The site on FliS, a bacterial flagellar secretion chaperone, posed a problem of mixed chemistry. Its helices presented leucines, isoleucines and aromatic rings alongside charged side chains and stretches of loop. A binder had to cover the greasy surface without stranding polar groups away from water, and the starting point was a three-helix minibinder of 73 residues.

Target sequence: MGEMIWHHLPLFLARGTAMVDILDAYKETAITTMDRGKLVVMLYEGAIRFLRMAMEQIDAKDYIAKGRYIGRAQDIIWELNSVLNMELGGQIAQNLRSLYLYMNRRLNQANIKADKQIIQEVISLLEILHQGWKAIAE

Starting binder: MKKVIKALKKLLKKLEGDDDDDDDSPIGMVKKFLRSAIKVYTKALKEADGGGDPEEAKEKATEILFQAVLKNV

Backbone model:
């Protein structure tokens, strides 16, 4: 059940799912006014933040919270994959799709094994791409 | 535009030292993304040197990249 505030919010407004709802709102706003680069950068930052939180929860032995944070990061990565323009994006879109699929497969393994090294592998890939997108968006 | 190219080349250089003939590896794919982005901006820089507005050329190159990653925008 939860508090009245929780009931008046969409199911995705739990703290982790707020990033997915922000993506949907930014898609509508970014079409007209917002730099699309800032949206991509924010999605990368959110995914990295959730993965760092998952590593903290492994240290705290809170494996339920760890699974939630990994899942939220995976939701962002799936959204990034779903918005790729495979018709017009050419090799860039194909490479990013392969990377996003790889990341989600690795994160499934990290979740099953509670393995911080696999999470760090995915964070490292996301950080390089994030730095690239930040350079592009500036 | 040269600043973006320099930043992207710096990132690519940090990944050199791997055997990067494996385009199927995750590092190889990141390298390929960086090379493709550099190519888009290098072409735009050459077009601006041909008499165009450099900021307009940068915006068009950036748009090409974001059209690839943000469908229907």
């Amino acid at each position: 059940m939860g508090e009245m505030i929780w009931h008046h919010l969409p199911l995705f407004l739990a703290r982790g799912t707020a990033m997915v709802d922000i993506l949907d709102a930014y898609k509508e706003t970014a079409i007209t006014t917002m730099d699309r680069g800032k949206l991509v950068v924010m999605l990368y930052e959110g995914a990295i933040r959730f993965l760092r939180m998952a590593m903290e929860q492994i240290d705290a032995k809170d494996y339920i919270a760890k699974g939630r944070y990994i899942g939220r990061a995976q939701d962002i990565i799936w959204e990034l994959n779903s918005v790729l323009n495979m018709e017009l994006g050419g090799q860039i879109a194909q490479n990013l799709r392969s990377l996003y699929l790889y990341m989600n497969r690795r994160l499934n393994q990290a979740n099953i094994k509670a393995d911080k090294q696999i999470i760090q592998e995915v964070i490292s890939l996301l950080e390089i791409l994030h730095q690239g997108w930040k350079a592009i968006a500036e | 535009m040269k600043k973006v190219i320099k930043a992207l080349k710096k990132l690519l250089k940090k990944l050199e030292g791997d055997d990067d003939d494996d385009d199927d590896s995750p590092i190889g794919m990141v390298k390929k993304f960086l090379r493709s982005a550099i190519k888009v901006y290098t072409k735009a820089l050459k077009e601006a040197d041909g008499g165009g507005d450099p900021e307009e050329a940068k915006e068009k190159a950036t748009e090409i990249l974001f059209q690839a990653v943000l469908k229907n925008v």

Every structure here, and every gain, loss or tie, was a computational estimate rather than a measurement. Each mutant carried substitutions in the binder and was compared with the reference, the best design up to that point.

## Mutant 1: positions 29, 63 and 71

The substitutions were M to L at position 29, E to H at 63 and K to G at 71. M29 had rested on target S98 and L99, E63 had formed a salt bridge with target R36, and K71 had touched target N85 while hydrogen-bonding backbone to backbone with target V83.

Per the model, the combination probably raised affinity, and it became the reference. L29 added target N95, H63 had no stable partner, and G71 kept the backbone bond, which needs no side chain. The binder's neighbouring N72 also engaged target V83 and L84. Credit could not be divided, but the salt bridge appeared dispensable.

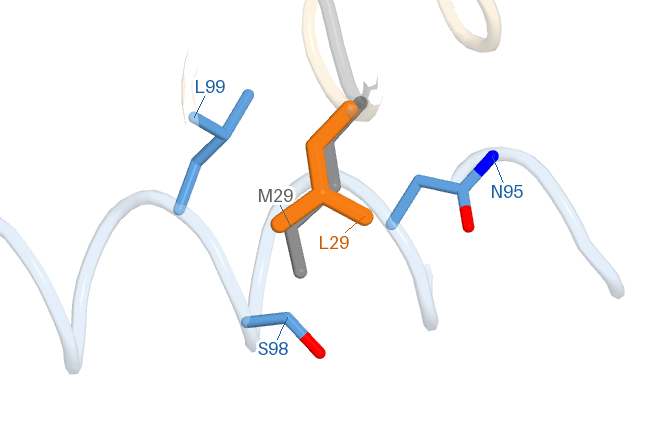
M to L at position 29 with target N95, S98 and L99; close-ups show the old side chain gray, the new one orange and target residues blue. These views use one predicted model apiece and draw its polar contacts as dashes; the text goes by what most predictions agree on, which may be fewer bonds.

## Mutant 2: positions 33, 37 and 65

This mutant combined F to E at position 33, A to M at 37 and L to R at 65. F33 had lain against target I92, L96, L129 and W133; L65 had contacted target I136, which A37 only grazed.

We would expect much weaker binding, so the reference stayed. The model could not place the binder reliably. Burying charges on a nonpolar surface is costly, which probably mattered, though the larger methionine may have contributed.

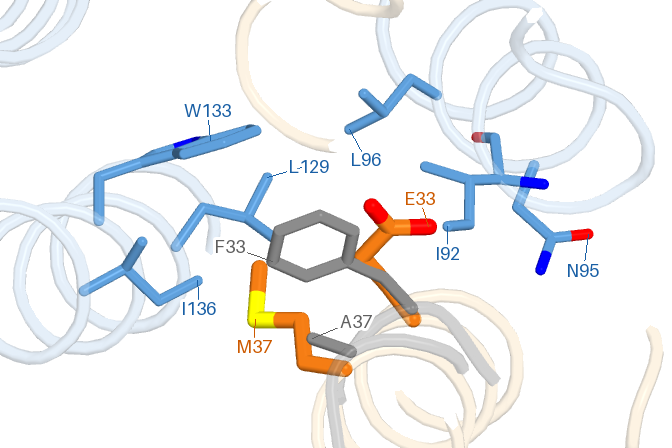
F to E at position 33 and A to M at 37, with target I92, L96, L129, W133 and I136.

## Mutant 3: position 66

The substitution was F to Y at position 66, whose ring had touched target R36, G37, V40, W133 and I136.

In a word, the prediction was better, and this mutant became the reference. Y66 kept most partners but exchanged target V40 for T33, while binder L65, Q67 and A68 gained contacts. A ring with a polar tip may suit this border between greasy and polar surface, although no new hydrogen bond appeared.

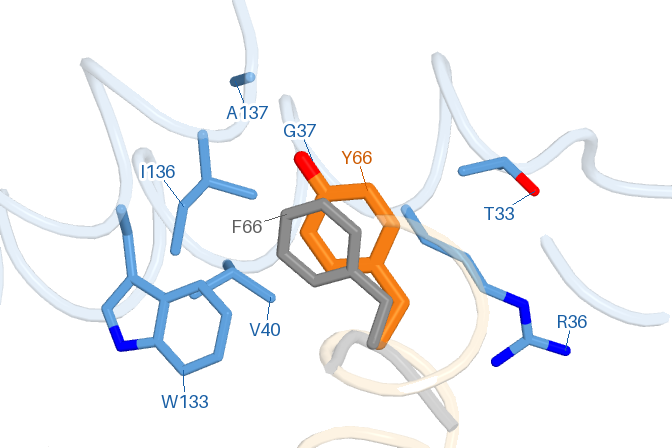
F to Y at position 66, with target T33, R36, G37, W133 and I136.

## Mutant 4: position 69

Next came V to A at position 69, where valine had pressed against target L96 and W133.

In predicted binding, the advantage went to the mutant, which became the reference. A69 retained only target W133. Lost contact alone could not explain a gain; perhaps the branched valine had been crowded, and alanine also favours a helix.

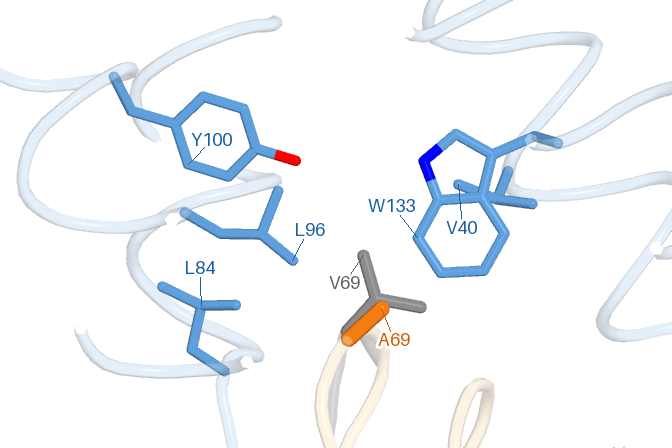
V to A at position 69, with target L84, L96 and W133.

## Mutant 5: positions 26, 30 and 68

This mutant had P to I at position 26, V to T at 30 and A to G at 68. P26 had touched target Y102 and L125, and V30 target L99, I128 and L129. A68 had nestled against target G89 and I92, with a backbone hydrogen bond to N85.

The computed verdict was a large loss, and the reference stood. I26 kept both partners, but T30 touched only target L125 and G68 retained just the backbone bond. Weaker nonpolar packing at those two positions was a plausible cause, though neither was isolated.

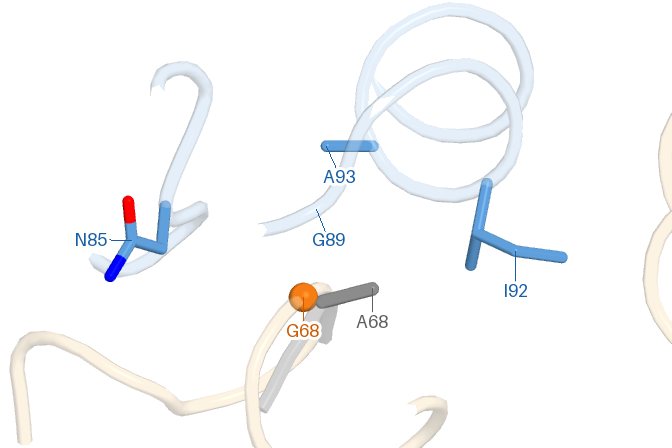
A to G at position 68, with target N85, G89, I92 and A93.

## Mutant 6: position 50

The substitution was G to A at position 50, which had no lasting contact with the target.

The model expected essentially unaltered binding, so the reference remained. A50 also stayed clear of the target, and the contact shifts elsewhere brought no evident benefit.

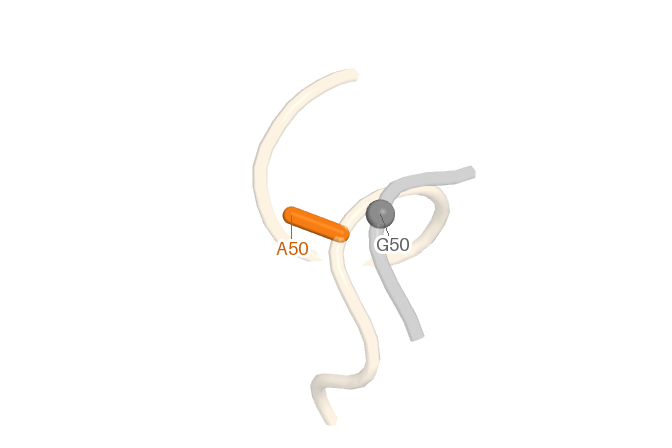
G to A at position 50, with no target residue near enough to draw.

## Mutant 7: position 68

Here A to K at position 68 replaced the methyl group beside target G89 and I92, at the residue whose backbone bonded to target N85.

Per the model, this probably lowered affinity, and it was not kept. K68 preserved those contacts, but binder L65 lost target W133. A long, charged side chain may have fitted poorly so near the target's backbone, disturbing neighbouring packing.

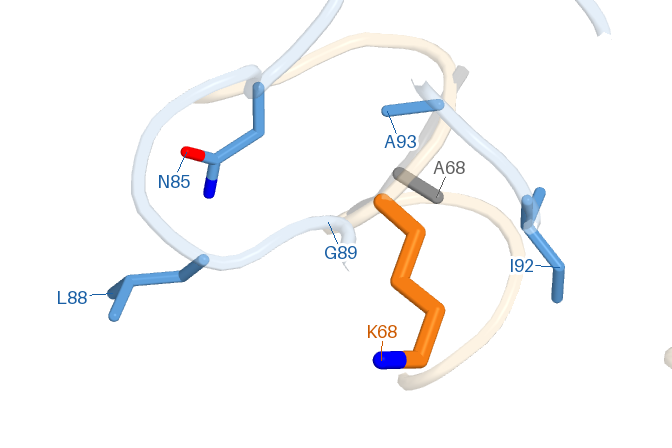
A to K at position 68, with target N85, L88, G89 and I92.

## Mutant 8: positions 15, 65 and 73

The substitutions were L to F at position 15, L to A at 65 and V to T at 73. L15 had touched target I128, L65 target W133 and I136, and V73 target Y26.

We would expect far weaker binding than the reference's, so none was kept. F15 and A65 retained their partners, T73 moved to target V83, and binder V30 lost target L129. Alanine probably covered less greasy surface than leucine, but the blame could not be assigned.

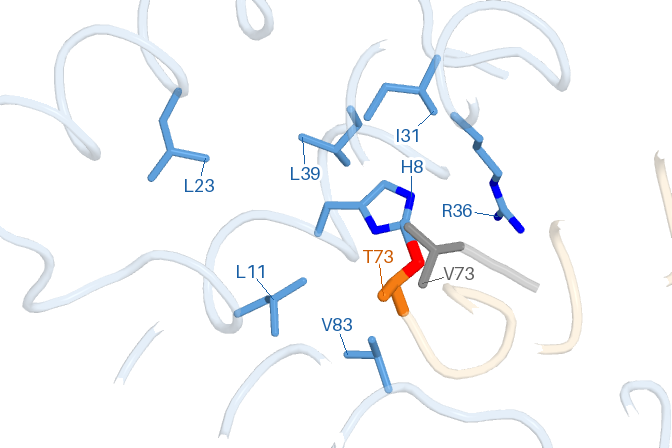
V to T at position 73, with target L23, R36, L39 and V83.

## Mutant 9: position 40

This was V to A at position 40 of the binder, where valine had just brushed target I92.

The prediction, in a word, was neutral, and the reference stayed. A40 made no persistent contact, suggesting that the marginal one had been worth little.

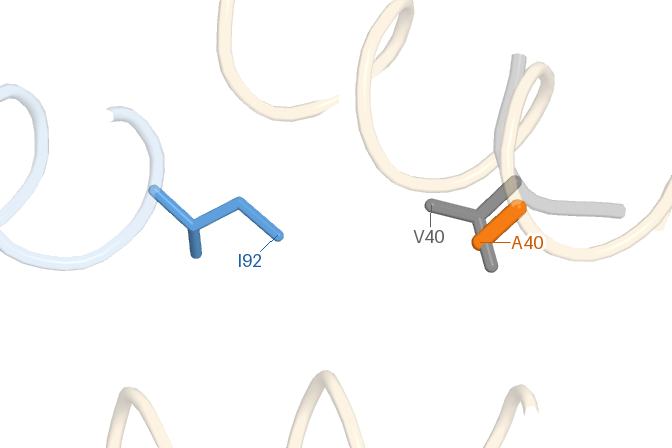
V to A at binder position 40, with target I92.

## Mutant 10: positions 41, 63 and 67

This mutant combined Y to F at position 41, H to E at 63 and Q to D at 67. Y41 had leaned on target I136, H63 had skimmed target R36, and Q67 had touched target L88.

Against the reference, predicted binding was a tie, and nothing was adopted. F41 kept target I136, E63 hydrogen-bonded to target T33, and D67 formed a salt bridge with target R36. Such polar pairs compete with water, which may explain the lack of net benefit.

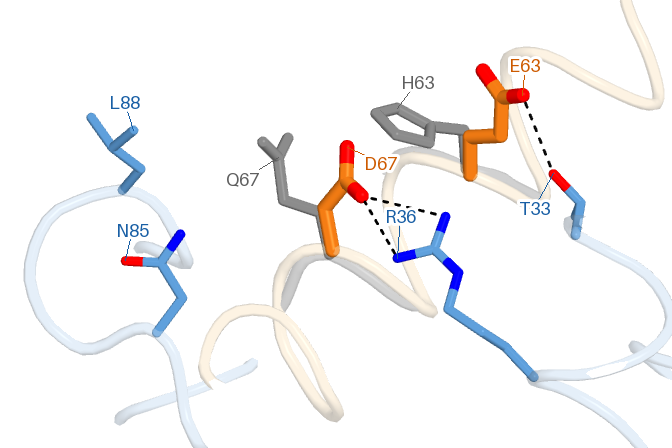
Q to D at position 67 and H to E at 63, with target T33, R36, N85 and L88.

## Mutant 11: positions 29, 41 and 69

The substitutions were L to H at position 29, Y to I at 41 and A to R at 69. L29 had contacted target N95, S98 and L99, Y41 target I136, and A69 target W133.

The computed verdict was a heavy loss, leaving the reference in place. No trustworthy arrangement of the complex emerged. Arginine, where even valine may have been crowded, was a natural suspect, though the other substitutions could have shared responsibility.

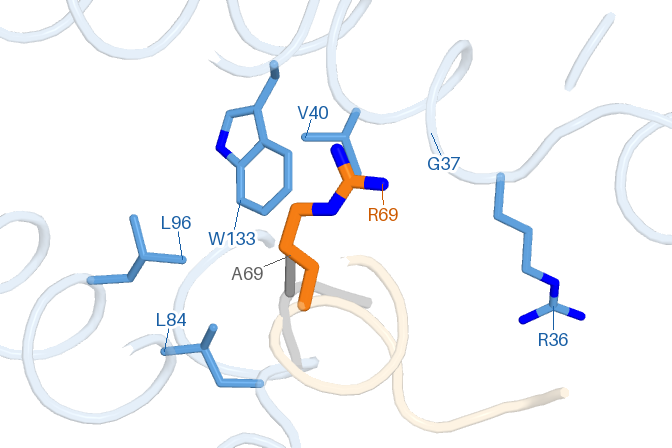
A to R at position 69, with target V40, L84, L96 and W133.

## Mutant 12: positions 15, 67 and 69

This mutant had L to E at position 15, Q to R at 67 and A to N at 69. The old residues had touched target I128, L88 and W133, respectively.

The model expected sharply diminished binding, so the reference held. All those contacts persisted, and N69 added a hydrogen bond to target Y100. That bond may not have repaid the cost of placing polar groups against nonpolar side chains, at 69 or at 15.

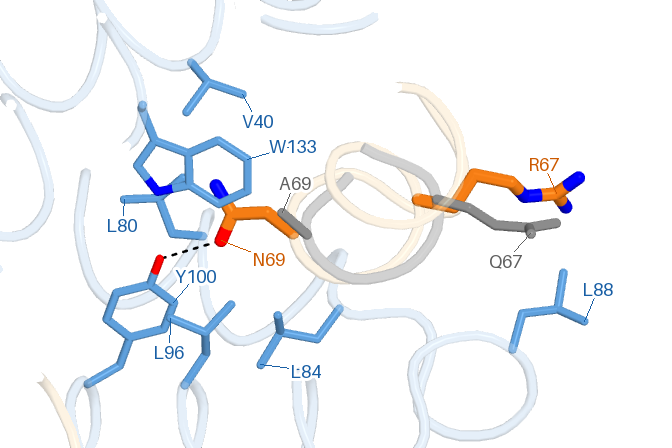
A to N at position 69 and Q to R at 67, with target L88, Y100 and W133.

## Mutant 13: position 30

The substitution was V to I at position 30, where valine had sat among target L99, I128 and L129.

Per the model, affinity probably changed little, and valine was retained. I30 also reached target L125, while binder L65 lost target W133. The patch seemed to accept either branched hydrocarbon.

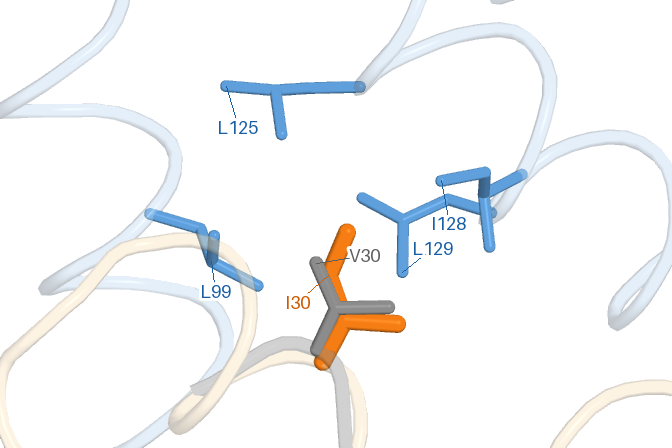
V to I at position 30, with target L99, L125, I128 and L129.

## Mutant 14: position 63

Here H to L at position 63 replaced a residue in glancing contact with target R36.

We would expect binding on par with the reference's, so histidine stayed. L63 only grazed target T33 and R36, probably too lightly for its chemistry to matter.

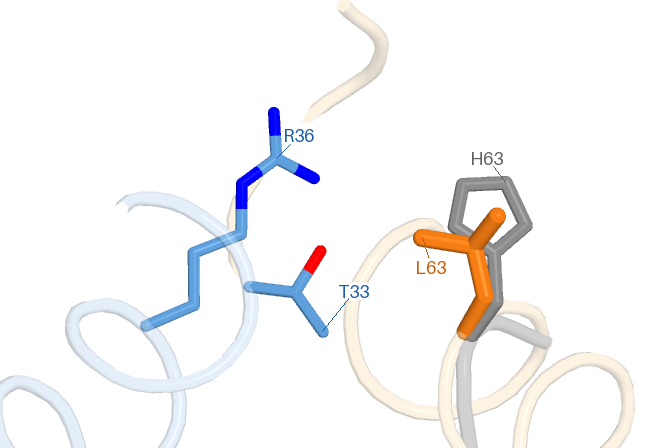
H to L at position 63, with target T33 and R36.

## Mutant 15: positions 8, 65 and 73

The substitutions were L to M at position 8, L to A at 65 and V to E at 73. L8 had touched target G132, L65 target W133 and I136, and V73 target Y26.

The prediction was simply much worse, and the mutant was dropped. M8 gained target I136, A65 lost it, and E73 sat loosely by target N85. As in mutant 8, shrinking residue 65 and making 73 polar went together, so either could have been responsible.

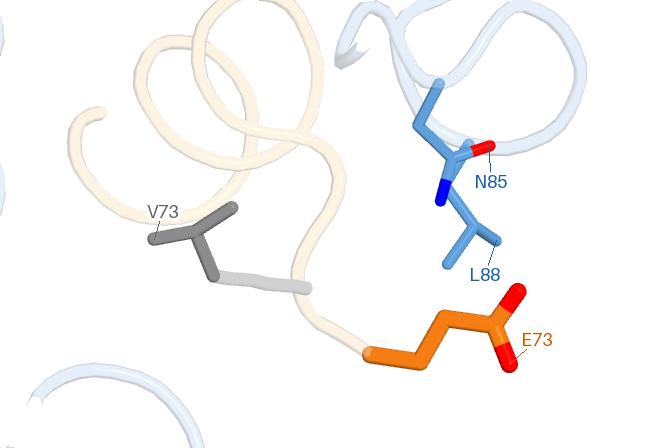
V to E at position 73, with target N85 and L88 and the old binder overlaid on the new pose.

## Mutant 16: position 70

This was L to I at position 70, where leucine had lain against target R36 and V40.

Neither design had the advantage in predicted binding, and leucine stayed. I70 kept both partners, added target V83 and hydrogen-bonded through its backbone to target R36. The extra contacts brought no clear gain; similar nonpolar bulk apparently served equally well.

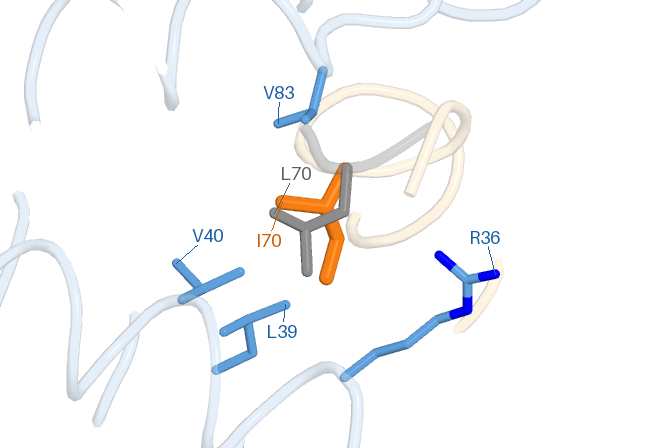
L to I at position 70, with target R36, L39, V40 and V83.

## Mutant 17: position 32

The substitution was K to H at position 32, whose lysine had rested on target N95.

The computed verdict was neutral, so the reference remained. H32 scarcely reached target N95, and binder L29 lost it too, suggesting that this polar contact contributed little.

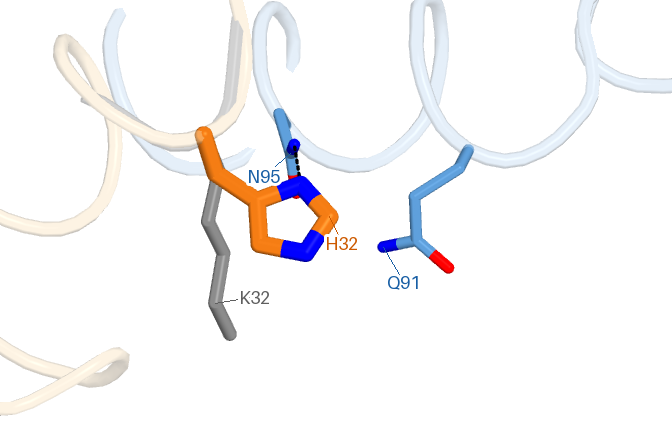
K to H at position 32, with target Q91 and N95.

## Mutant 18: positions 30, 58 and 68

This mutant combined V to I at position 30, K to R at 58 and A to L at 68. V30 had touched target L99, I128 and L129, and K58 had hydrogen-bonded to the backbone of target E138. A68 had met target N85, G89 and I92.

The model expected greatly diminished binding, and the reference stood. R58 kept its bond, I30 added target L125 and L68 added target L88, but binder L65 again lost target W133. Since I30 alone had been neutral and lysine at 68 unfavourable, crowding at 68 was the likeliest explanation, though R58 was never tested separately.

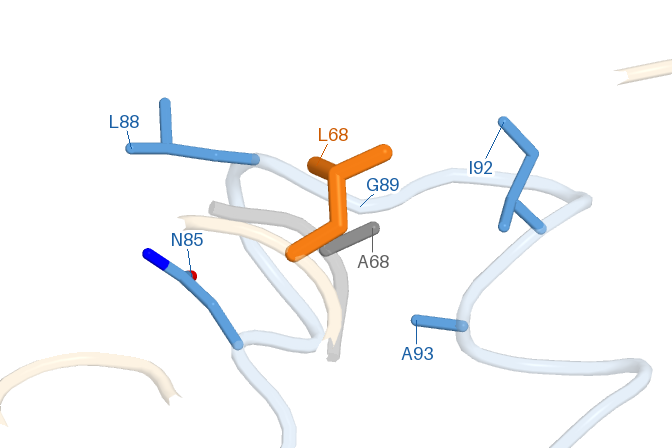
A to L at position 68, with target N85, L88, G89 and I92.

## What the predictions favoured

The best design was mutant 4, with a confidently modelled interface and predicted binding far better than the start's. It carried M to L at position 29, E to H at 63, F to Y at 66, V to A at 69 and K to G at 71.

Final binder: MKKVIKALKKLLKKLEGDDDDDDDSPIGLVKKFLRSAIKVYTKALKEADGGGDPEEAKEKATHILYQAALGNV

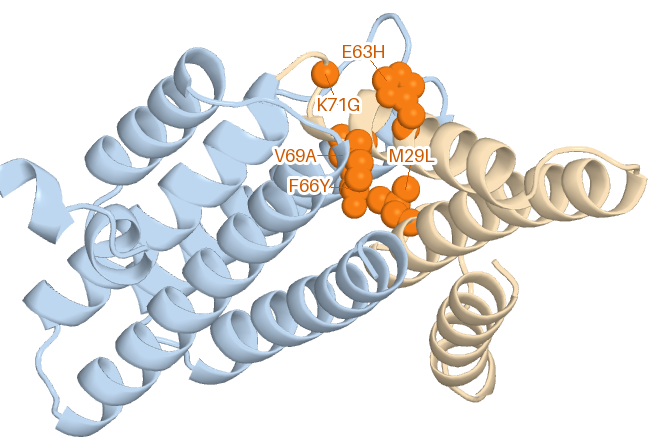
The final complex, with the target pale blue, the binder pale orange and side chains that differ from the start as orange spheres.

The predictions favoured a broad nonpolar interface. Binder V4, L8, L11 and L15 lined the target helix from I128 to I136. Binder P26, L29, a valine or isoleucine at 30, and F33 covered the adjoining leucine-rich surface, while L65 and Y66 met target W133 and I136. Several of these were never varied alone, so their individual importance remained an inference.

Further along the third helix, fit seemed to matter more than bulk. The model preferred tyrosine to phenylalanine at 66 and alanine at both 68 and 69, and it accepted leucine or isoleucine at 70. Backbone hydrogen bonds from binder 68 and 71 held target N85 and V83. Binder positions 32, 40, 50 and 63 tolerated the substitutions tried, and added polar pairs near target R36 offered no clear return.

The predictions argued for avoiding larger side chains at 68 and 69 and, less certainly, charge against the greasy core, glycine at 68, or the loss of nonpolar bulk at 65 and 73.